# Shaping a nanobody against nucleoid-associated protein FC27_GL000577

The target was the nucleoid-associated protein FC27_GL000577 from Lactobacillaceae.

Target sequence: MSKGPNFGNMGGNMADLMRQAQKMQQQVQEAQNEIKNSEYEGKAAGDLVTVKINGERKVTDLKIAEKLIDPDDPDTLQDMVIMALNDANDKMMEDQKNKLGQYAGGLGGMNGMM

Starting nanobody, numbered sequentially along the chain: QVQLQESGGGLVQPGGSLRLSCAASGFSLKNNNMSWVRQAPGEGREWVSYIRVVRNTTYYADSVKGRFTIARDNVKNTLYLLMDSLKSDDTAVYYCARSVMFRKGRGLNFIFSVWGQGTQVTVSS

Predicted structure:
């Protein structure tokens, strides 16, 4: 360890901190890329409506059971689609938390990079 | 995993009030339409009330309109049925259920995907 006024140890601590920061940045970027390439499925009323979104928040699939298609009751279909979309988004947000939660202290400024 | 658990039932005199609770786990009430359904002794199940996620629109069977109020608390993930002006005809086991209501033709149709275990309400005459 350092002796008396030894700035070499201060340099070593700074180099270690920089190395840790770079490793953390790489780990965050890898987690963000994994999320970006992931797909999340949302459902309403069991399987009557299913929706898929990806980590870039694009809707990539929507399936609606034929029994919900009723011109005399459009509100039920609208409700189920909204509910399925929100379910998919909730799953994506939970996946972000699971993959990025350990970096939360640093992620407040980095969240916009996604 | 997905569960509904009712509570708040009991014995009450005619004209009395009760509040039923239904705690949901394994899914969010903010994303699901819900019903209350009751079953009187020796009878089939009778739909009572329904609440939609969108706009919190509420629906009631004619037998309970003006007396019952359905509500939910998305923070506690709990559905409520406030029952006022209770009558002996309201005696039943009350179930909450995750459901979708359809307005086809001359009546209401429902799909029920999750049921609670029920809570007994007894109105002594």
């Amino acid at each position: 360890m350092s002796k008396g006024p030894n700035f070499g140890n201060m340099g070593g601590n700074m180099a270690d901190l920089m190395r840790q920061a770079q490793k953390m940045q790489q780990q965050v970027q890898e987690a963000q890329n994994e999320i970006k390439n992931s797909e999340y499925e949302g459902k309403a009323a069991g399987d009557l409506v299913t929706v898929k979104i990806n980590g870039e928040r694009k809707v990539t699939d929507l399936k609606i059971a034929e029994k919900l298609i009723d011109p005399d009751d459009p509100d039920t279909l609208q409700d189920m689609v909204i509910m399925a979309l929100n379910d998919a988004n909730d799953k994506m947000m939970e996946d972000q938390k699971n993959k990025l939660g350990q970096y939360a202290g640093g992620l407040g400024g980095m969240n916009g990079m996604m | 995993q997905v569960q509904l658990q009712e509570s708040g039932g009991g014995l009450v005199q005619p004209g009395g009030s009760l509040r039923l609770s239904c705690a949901a786990s394994g899914f969010s009430l903010k994303n699901n339409n819900m019903s209350w359904v009751r079953q009187a002794p020796g009878e089939g199940r009778e739909w009572v009330s329904y609440i939609r996620v969108v706009r919190n629109t509420t629906y009631y069977a004619d037998s309970v309109k003006g007396r019952f109020t359905i509500a939910r608390d998305n923070v506690k993930n709990t559905l409520y049925l406030l029952m006022d002006s209770l009558k002996s005809d309201d005696t039943a086991v009350y179930y909450c259920a995750r459901s979708v209501m359809f307005r086809k033709g001359r009546g209401l149709n429902f799909i029920f995907s999750v049921w609670g275990q029920g809570t007994q309400v007894t109105v002594s005459s």

Every structure and every effect on binding was computed, and none was measured.

## CDR1 and CDR2 around the target's Asp79 and Met83

The first design carried the swap N33M, at a CDR1 asparagine that rested against the target's Met83. It ranked about level with the starting nanobody, which remained the baseline. Methionine reached the target's Asp79 as well as Met83, and CDR2 picked up contacts nearby, but the extra touching brought no predicted gain.

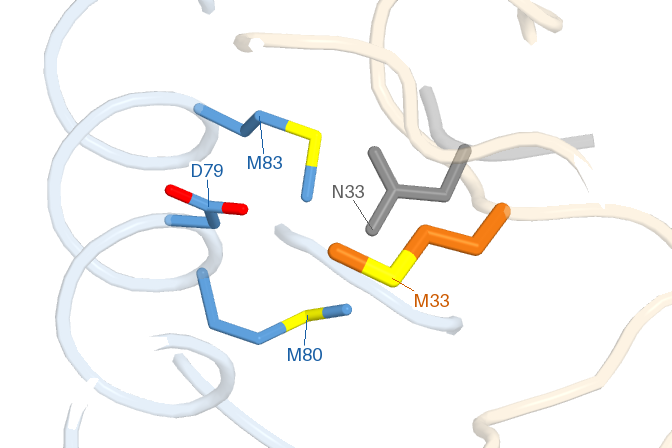
N33M beside the target's Asp79, Met80 and Met83, with the old side chain gray, the new one orange and target residues blue. Each close-up shows one of several predicted models, with close polar atoms joined by dashes; the text counts only contacts that most of the models share.

Next door, N32M replaced an asparagine that only grazed the target's Met83. The modelled interface deteriorated. The nanobody could no longer be placed with confidence, perhaps because a long, nonpolar side chain did not suit this corner of the site.

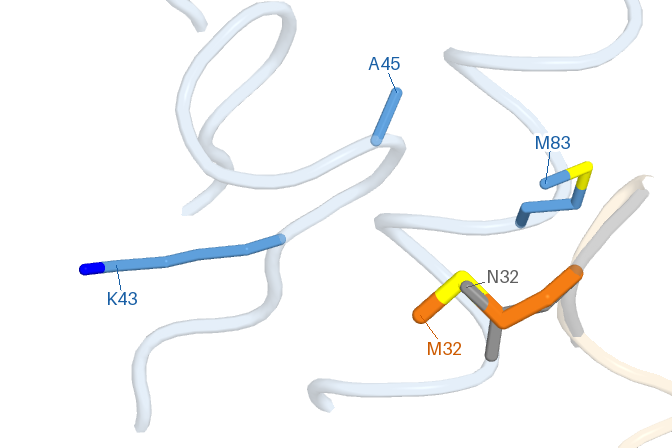
N32M laid onto the baseline's pose, near the target's Lys43, Ala45 and Met83.

In CDR2, V54K changed a valine that lay against the target's Asp79. This swap was predicted to weaken binding, and no reliable pose emerged. Lysine beside aspartate might have promised a salt bridge, but the compact shape of valine probably mattered more.

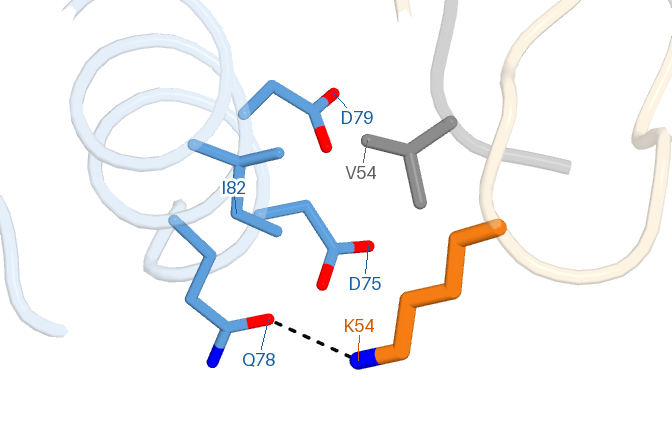
V54K with the target's Asp75, Gln78, Asp79 and Ile82.

Its neighbor, the binder's Val53, leaned on the target's Met83, and V53Y put an aromatic ring there. The design ranked lower. Its position on the target became uncertain, which suggested too little room for tyrosine against the helix.

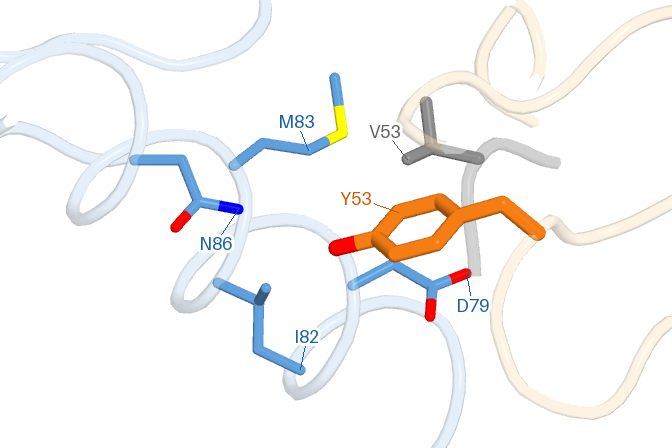
V53Y with the target's Asp79, Ile82, Met83 and Asn86.

N32D returned to the asparagine that grazed the target's Met83, this time adding a charge at nearly the same size. It was predicted to be harmless, and the baseline stayed. The aspartate hydrogen-bonded to the backbone of the target's Ala45, while the binder's Asn31 shifted its hydrogen bond from the target's Asp90 to Asp87. A close mimic of asparagine apparently fitted where methionine had not.

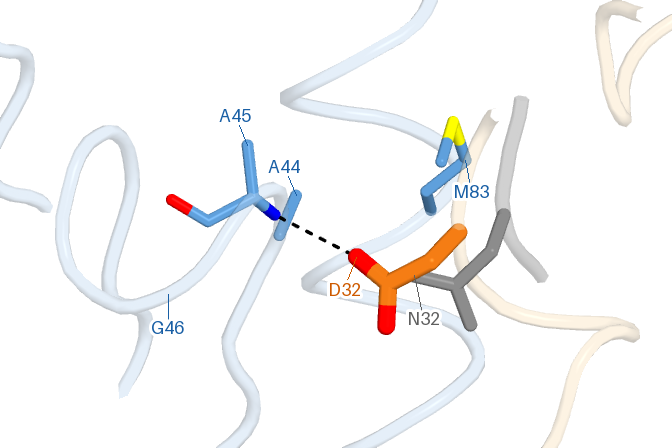
N32D with the target's Ala44, Ala45, Gly46 and Met83.

With N33H, histidine took over from the asparagine resting on the target's Met83. The ranking hardly moved, and the swap was not kept. Histidine preserved that contact and hydrogen-bonded to the target's Asp79, while CDR2 reached the target's Asp75, Gln78 and Ile82. As with methionine, the added contacts did not account for the flat result.

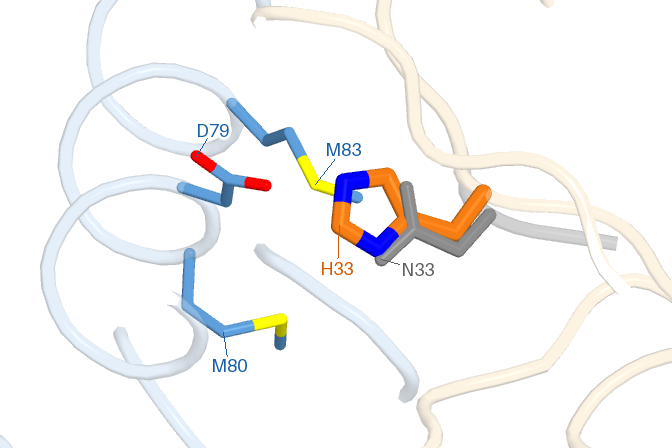
N33H with the target's Asp79, Met80 and Met83.

R52K exchanged one positive residue for another in CDR2, where arginine formed salt bridges with the target's Asp75 and Asp79. The predicted gain was large, and this design became the baseline. Lysine kept only the bridge to Asp79, but the binder's Asn31 traded its hydrogen bond to the target's Asp90 for bonds to Asp87 and the Lys43 backbone. The benefit may therefore have arisen at a distance, with the slimmer side chain letting CDR1 settle differently.

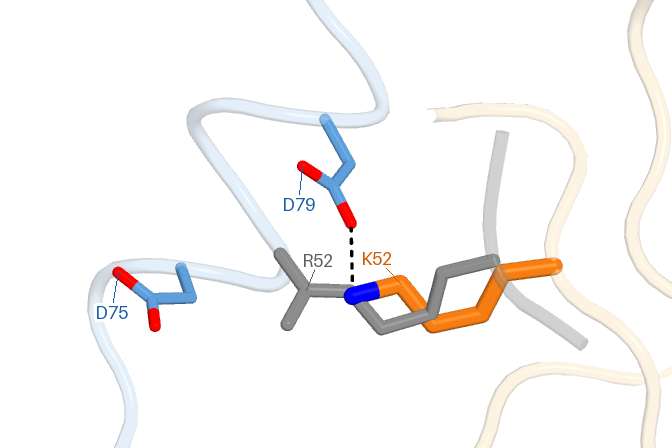
R52K with the target's Asp75 and Asp79.

## CDR3 at the target's Leu68 and Met80

The binder's Val100 lightly brushed the target's Ala45, Leu68, Thr76 and Met80, and V100M lengthened it. The modelled interface deteriorated sharply, leaving no trustworthy pose. Loose contact with this largely nonpolar patch apparently did not mean there was space to fill.

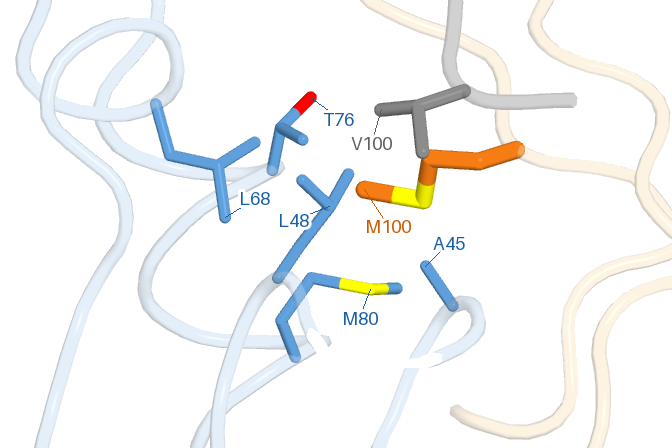
V100M among the target's Ala45, Leu48, Leu68, Thr76 and Met80.

V100I added just one carbon to the same lightly touching valine. That came out as a predicted loss, though a smaller one. Isoleucine did press against the target's Ala45, Leu68 and Met80, so the contacts alone offered no explanation. Taken together, the two swaps hinted at a size limit near that of valine.

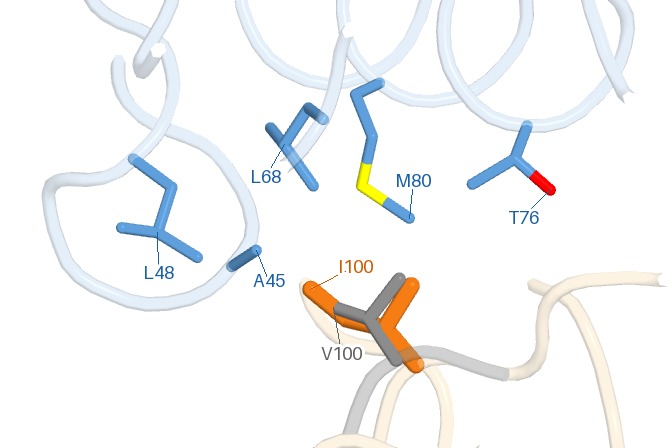
V100I among the target's Ala45, Leu48, Leu68, Thr76 and Met80.

## CDR1 and the CDR3 flank near the target's Lys67

In this baseline, the binder's Asn33 made only glancing contact with the target's Met80 and Met83, and N33V turned it into valine. The design ranked far lower and had no dependable pose. Since the larger methionine and histidine had been tolerated on the earlier baseline, branching close to the backbone seemed a likelier cause than size.

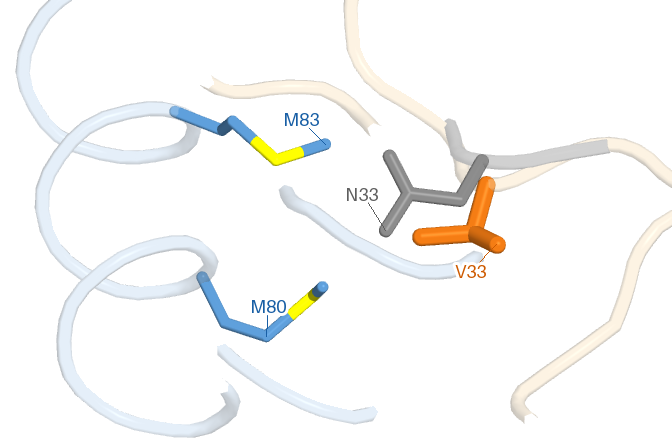
N33V laid onto the baseline's pose, near the target's Met80 and Met83.

N31Y replaced an asparagine that hydrogen-bonded to the target's Asp87 and to the backbone at Lys43 and Ala45. The swap was predicted to be harmful. Tyrosine lay along the target's Asn86, Asp87 and Asp90 and bonded to the last, but the old bonds vanished, as did one from the binder's Asn32 to the target's Gly46. Contact with the helix seemed a poor substitute for that hold on the backbone.

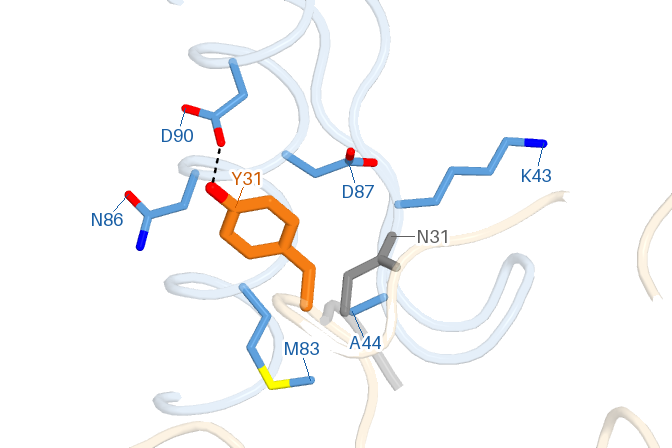
N31Y with the target's Lys43, Ala44, Met83, Asn86, Asp87 and Asp90.

Over in CDR3, I111Y altered an isoleucine that sat against the target's Lys67. Binding was predicted to weaken. Tyrosine found no lasting partner, and although the binder's Phe102 now touched that lysine, CDR1 lost hydrogen bonds to the target's Lys43, Ala45 and Gly46 backbone. A bulkier residue in one loop may have tilted the whole nanobody.

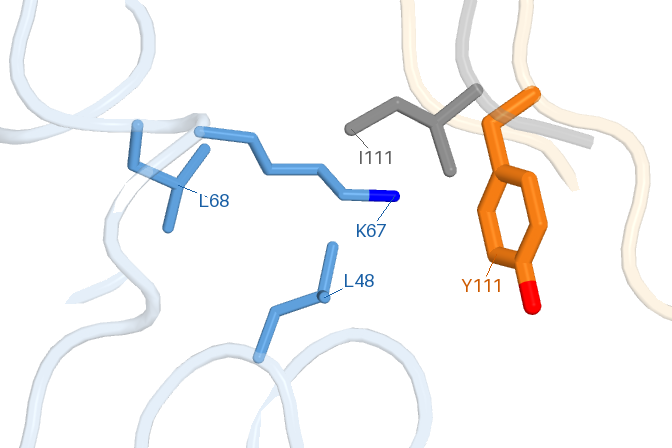
I111Y with the target's Leu48, Lys67 and Leu68.

The binder's Asn32 by now bonded to the backbone of the target's Ala45 and Gly46, and N32L substituted a nonpolar residue of similar size. A large predicted loss followed, and the model settled on no convincing pose. The leucine side chain could form neither hydrogen bond, so it probably left backbone groups without partners.

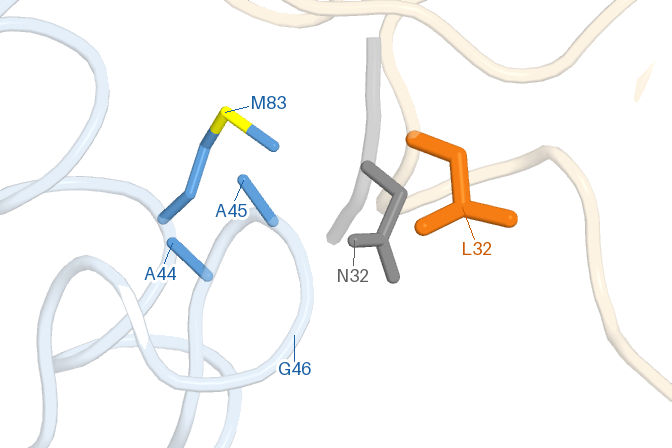
N32L with the target's Ala44, Ala45, Gly46 and Met83.

N32S offered those same backbone groups a shorter polar side chain. This design ranked below the baseline. Serine merely skimmed the target's Met83, and the binder's Asn31 also lost its bond to the target's Lys43. The position seemed to need reach as well as polarity, a combination that asparagine and aspartate shared.

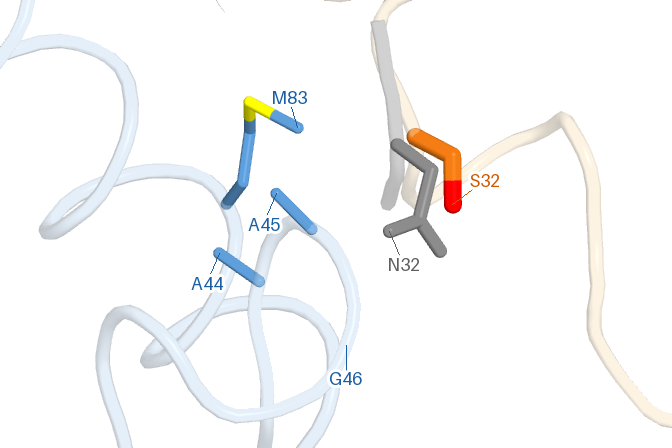
N32S with the target's Ala44, Ala45, Gly46 and Met83.

N109R changed a CDR3 asparagine that had no consistent contact with the target. The modelled interface improved, and Arg109 joined Lys52 in the baseline. The arginine formed a salt bridge with the target's Asp70, and the binder's Lys104 gained another with the target's Asp72. The binder's Val100 and Phe102 also closed onto the target's Leu68 and Asp70, respectively. A long, positive side chain plausibly drew CDR3 toward the acidic loop.

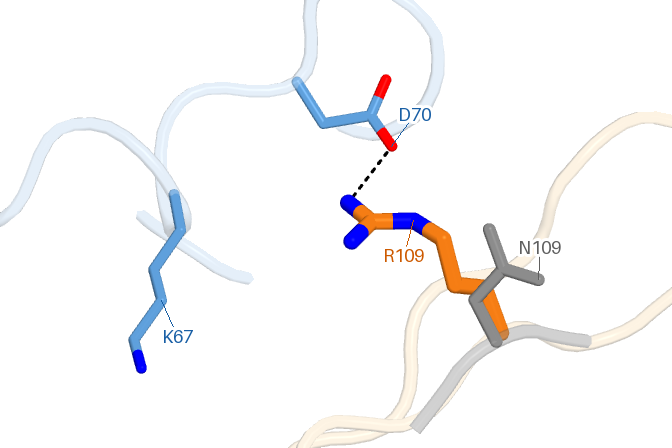
N109R with the target's Lys67 and Asp70.

## Along the target's helix and its adjoining acidic loop

V53D placed a negative charge where valine rested on the target's Met83. The result was a predicted loss. Aspartate still touched the methionine, but the binder's Asn31 lost its bond to the target's Lys43, and the binder's Val54 came away from the target's Asp79. A carboxylate was probably ill suited to a nonpolar contact on an already acidic helix.

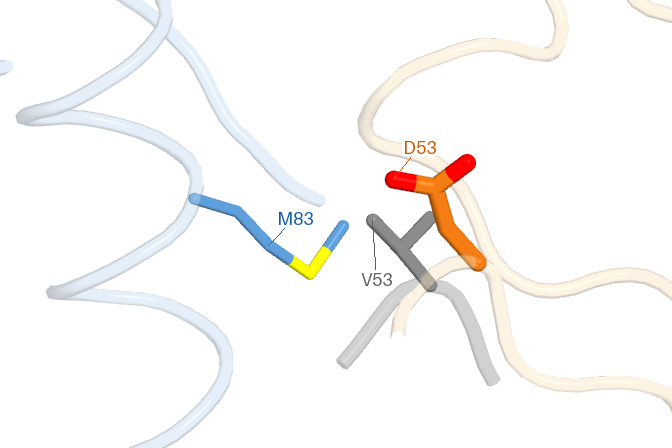
V53D with the target's Met83.

F102L/I111T shrank two CDR3 residues at once: a phenylalanine lying on the target's Leu68, Asp70 and Thr76, and the isoleucine against its Lys67. The pair was predicted to weaken binding. Both replacements made only faint contact, and the salt bridges from the binder's Lys104 and Arg109 disappeared. Nonpolar bulk may have braced the loop for those bridges, though neither swap could be blamed alone.

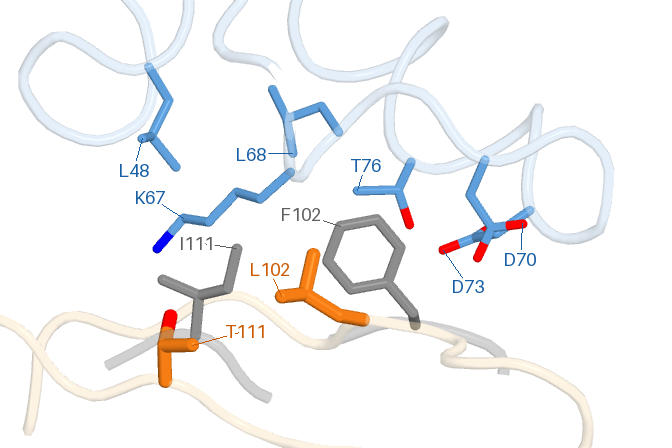
F102L/I111T with the target's Leu48, Lys67, Leu68, Asp70, Asp73 and Thr76.

N33D/K52R changed the asparagine touching the target's Met83 together with the lysine bridged to its Asp79. The combination was predicted to be helpful and became the baseline. Asp33 scarcely met the target, while Arg52 kept the salt bridge, hydrogen-bonded to the target's Thr76 and lay against its Thr76, Asp79 and Met80. In the starting design, arginine had instead reached toward the target's Asp75. The new aspartate may have steered it, but the swaps came together, with the binder's Arg109 also present, so neither earned separate credit.

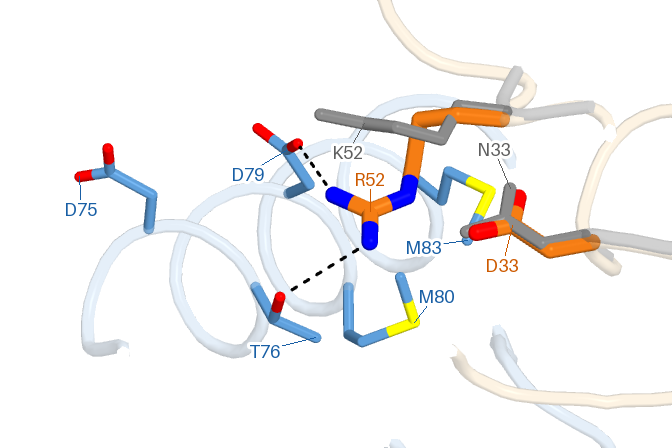
N33D/K52R with the target's Asp75, Thr76, Asp79, Met80 and Met83.

N31R put arginine in place of the asparagine bonded to the target's Asp87 and to its backbone at Lys43 and Ala45. The design ranked lower. Arginine kept the Ala45 link, bonded to the backbone of the target's Met83 and Asn86, and formed salt bridges with its Asp87 and Asp90. However, the Lys43 bond was lost, and the binder's Arg52 slipped off the target's Met80. As with tyrosine, a larger residue engaged the helix, apparently at the cost of a more precise fit.

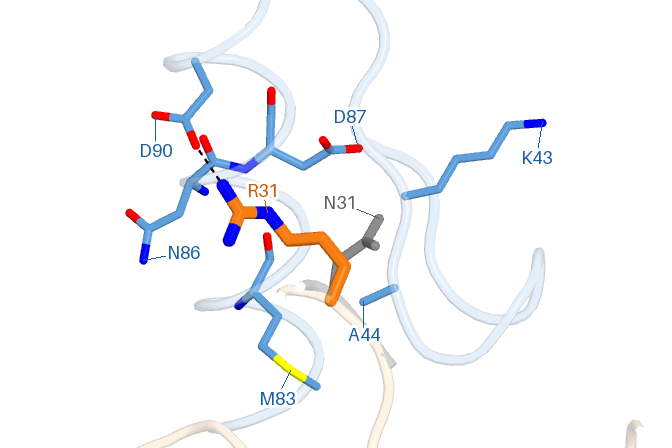
N31R with the target's Lys43, Ala44, Met83, Asn86, Asp87 and Asp90.

## The interface as a whole

The best design overall was the baseline produced by N33D/K52R. Because position 52 had returned to arginine, it differed from the start only by N33D/N109R. It ranked far higher than the start, and its interface was predicted with confidence.

Final nanobody: QVQLQESGGGLVQPGGSLRLSCAASGFSLKNNDMSWVRQAPGEGREWVSYIRVVRNTTYYADSVKGRFTIARDNVKNTLYLLMDSLKSDDTAVYYCARSVMFRKGRGLRFIFSVWGQGTQVTVSS

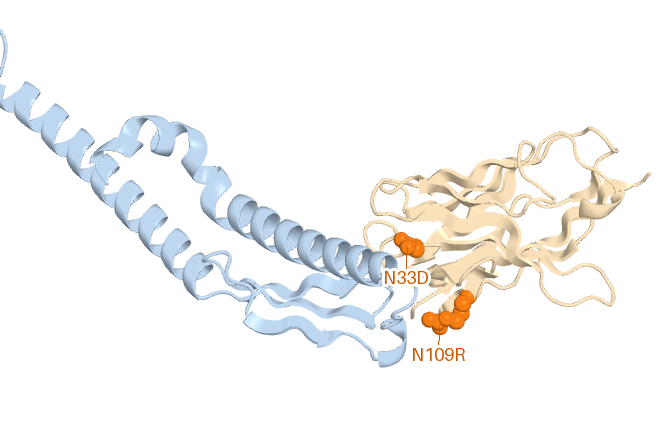
The whole final complex, with the target pale blue, the binder pale orange and the side chains that differ from the start as orange spheres.

So what did this target want from a binder? In CDR1, the predictions favored asparagines at positions 31 and 32, hydrogen-bonded to the target's backbone at Lys43, Ala45 and Gly46 and to its Asp87. In CDR2, they favored compact valines at 53 and 54 against the target's Met83, Ile82 and Asp79, with positive residues at 52 and 55 bridging to that aspartate. Lysine was preferred at 52 in the starting background, and arginine later, when paired with the binder's Asp33.

In CDR3, the predictions favored valine at 100, phenylalanine at 102 and isoleucine at 111 over the target's Lys67, Leu68 and Met80. The backbone of the binder's Met101 and Arg103 bonded to the target's Thr76 and Asp73, and a long, positive side chain at 109 reached its Asp70.

The predictions argued against enlarging binder positions 31, 53, 54, 100 or 111, shrinking 102 and 111 together, making 32 nonpolar or shorter, and placing valine at 33 or an acid at 53. Above all, they favored preserving the hold of CDR1 on the target's backbone over simply adding contacts.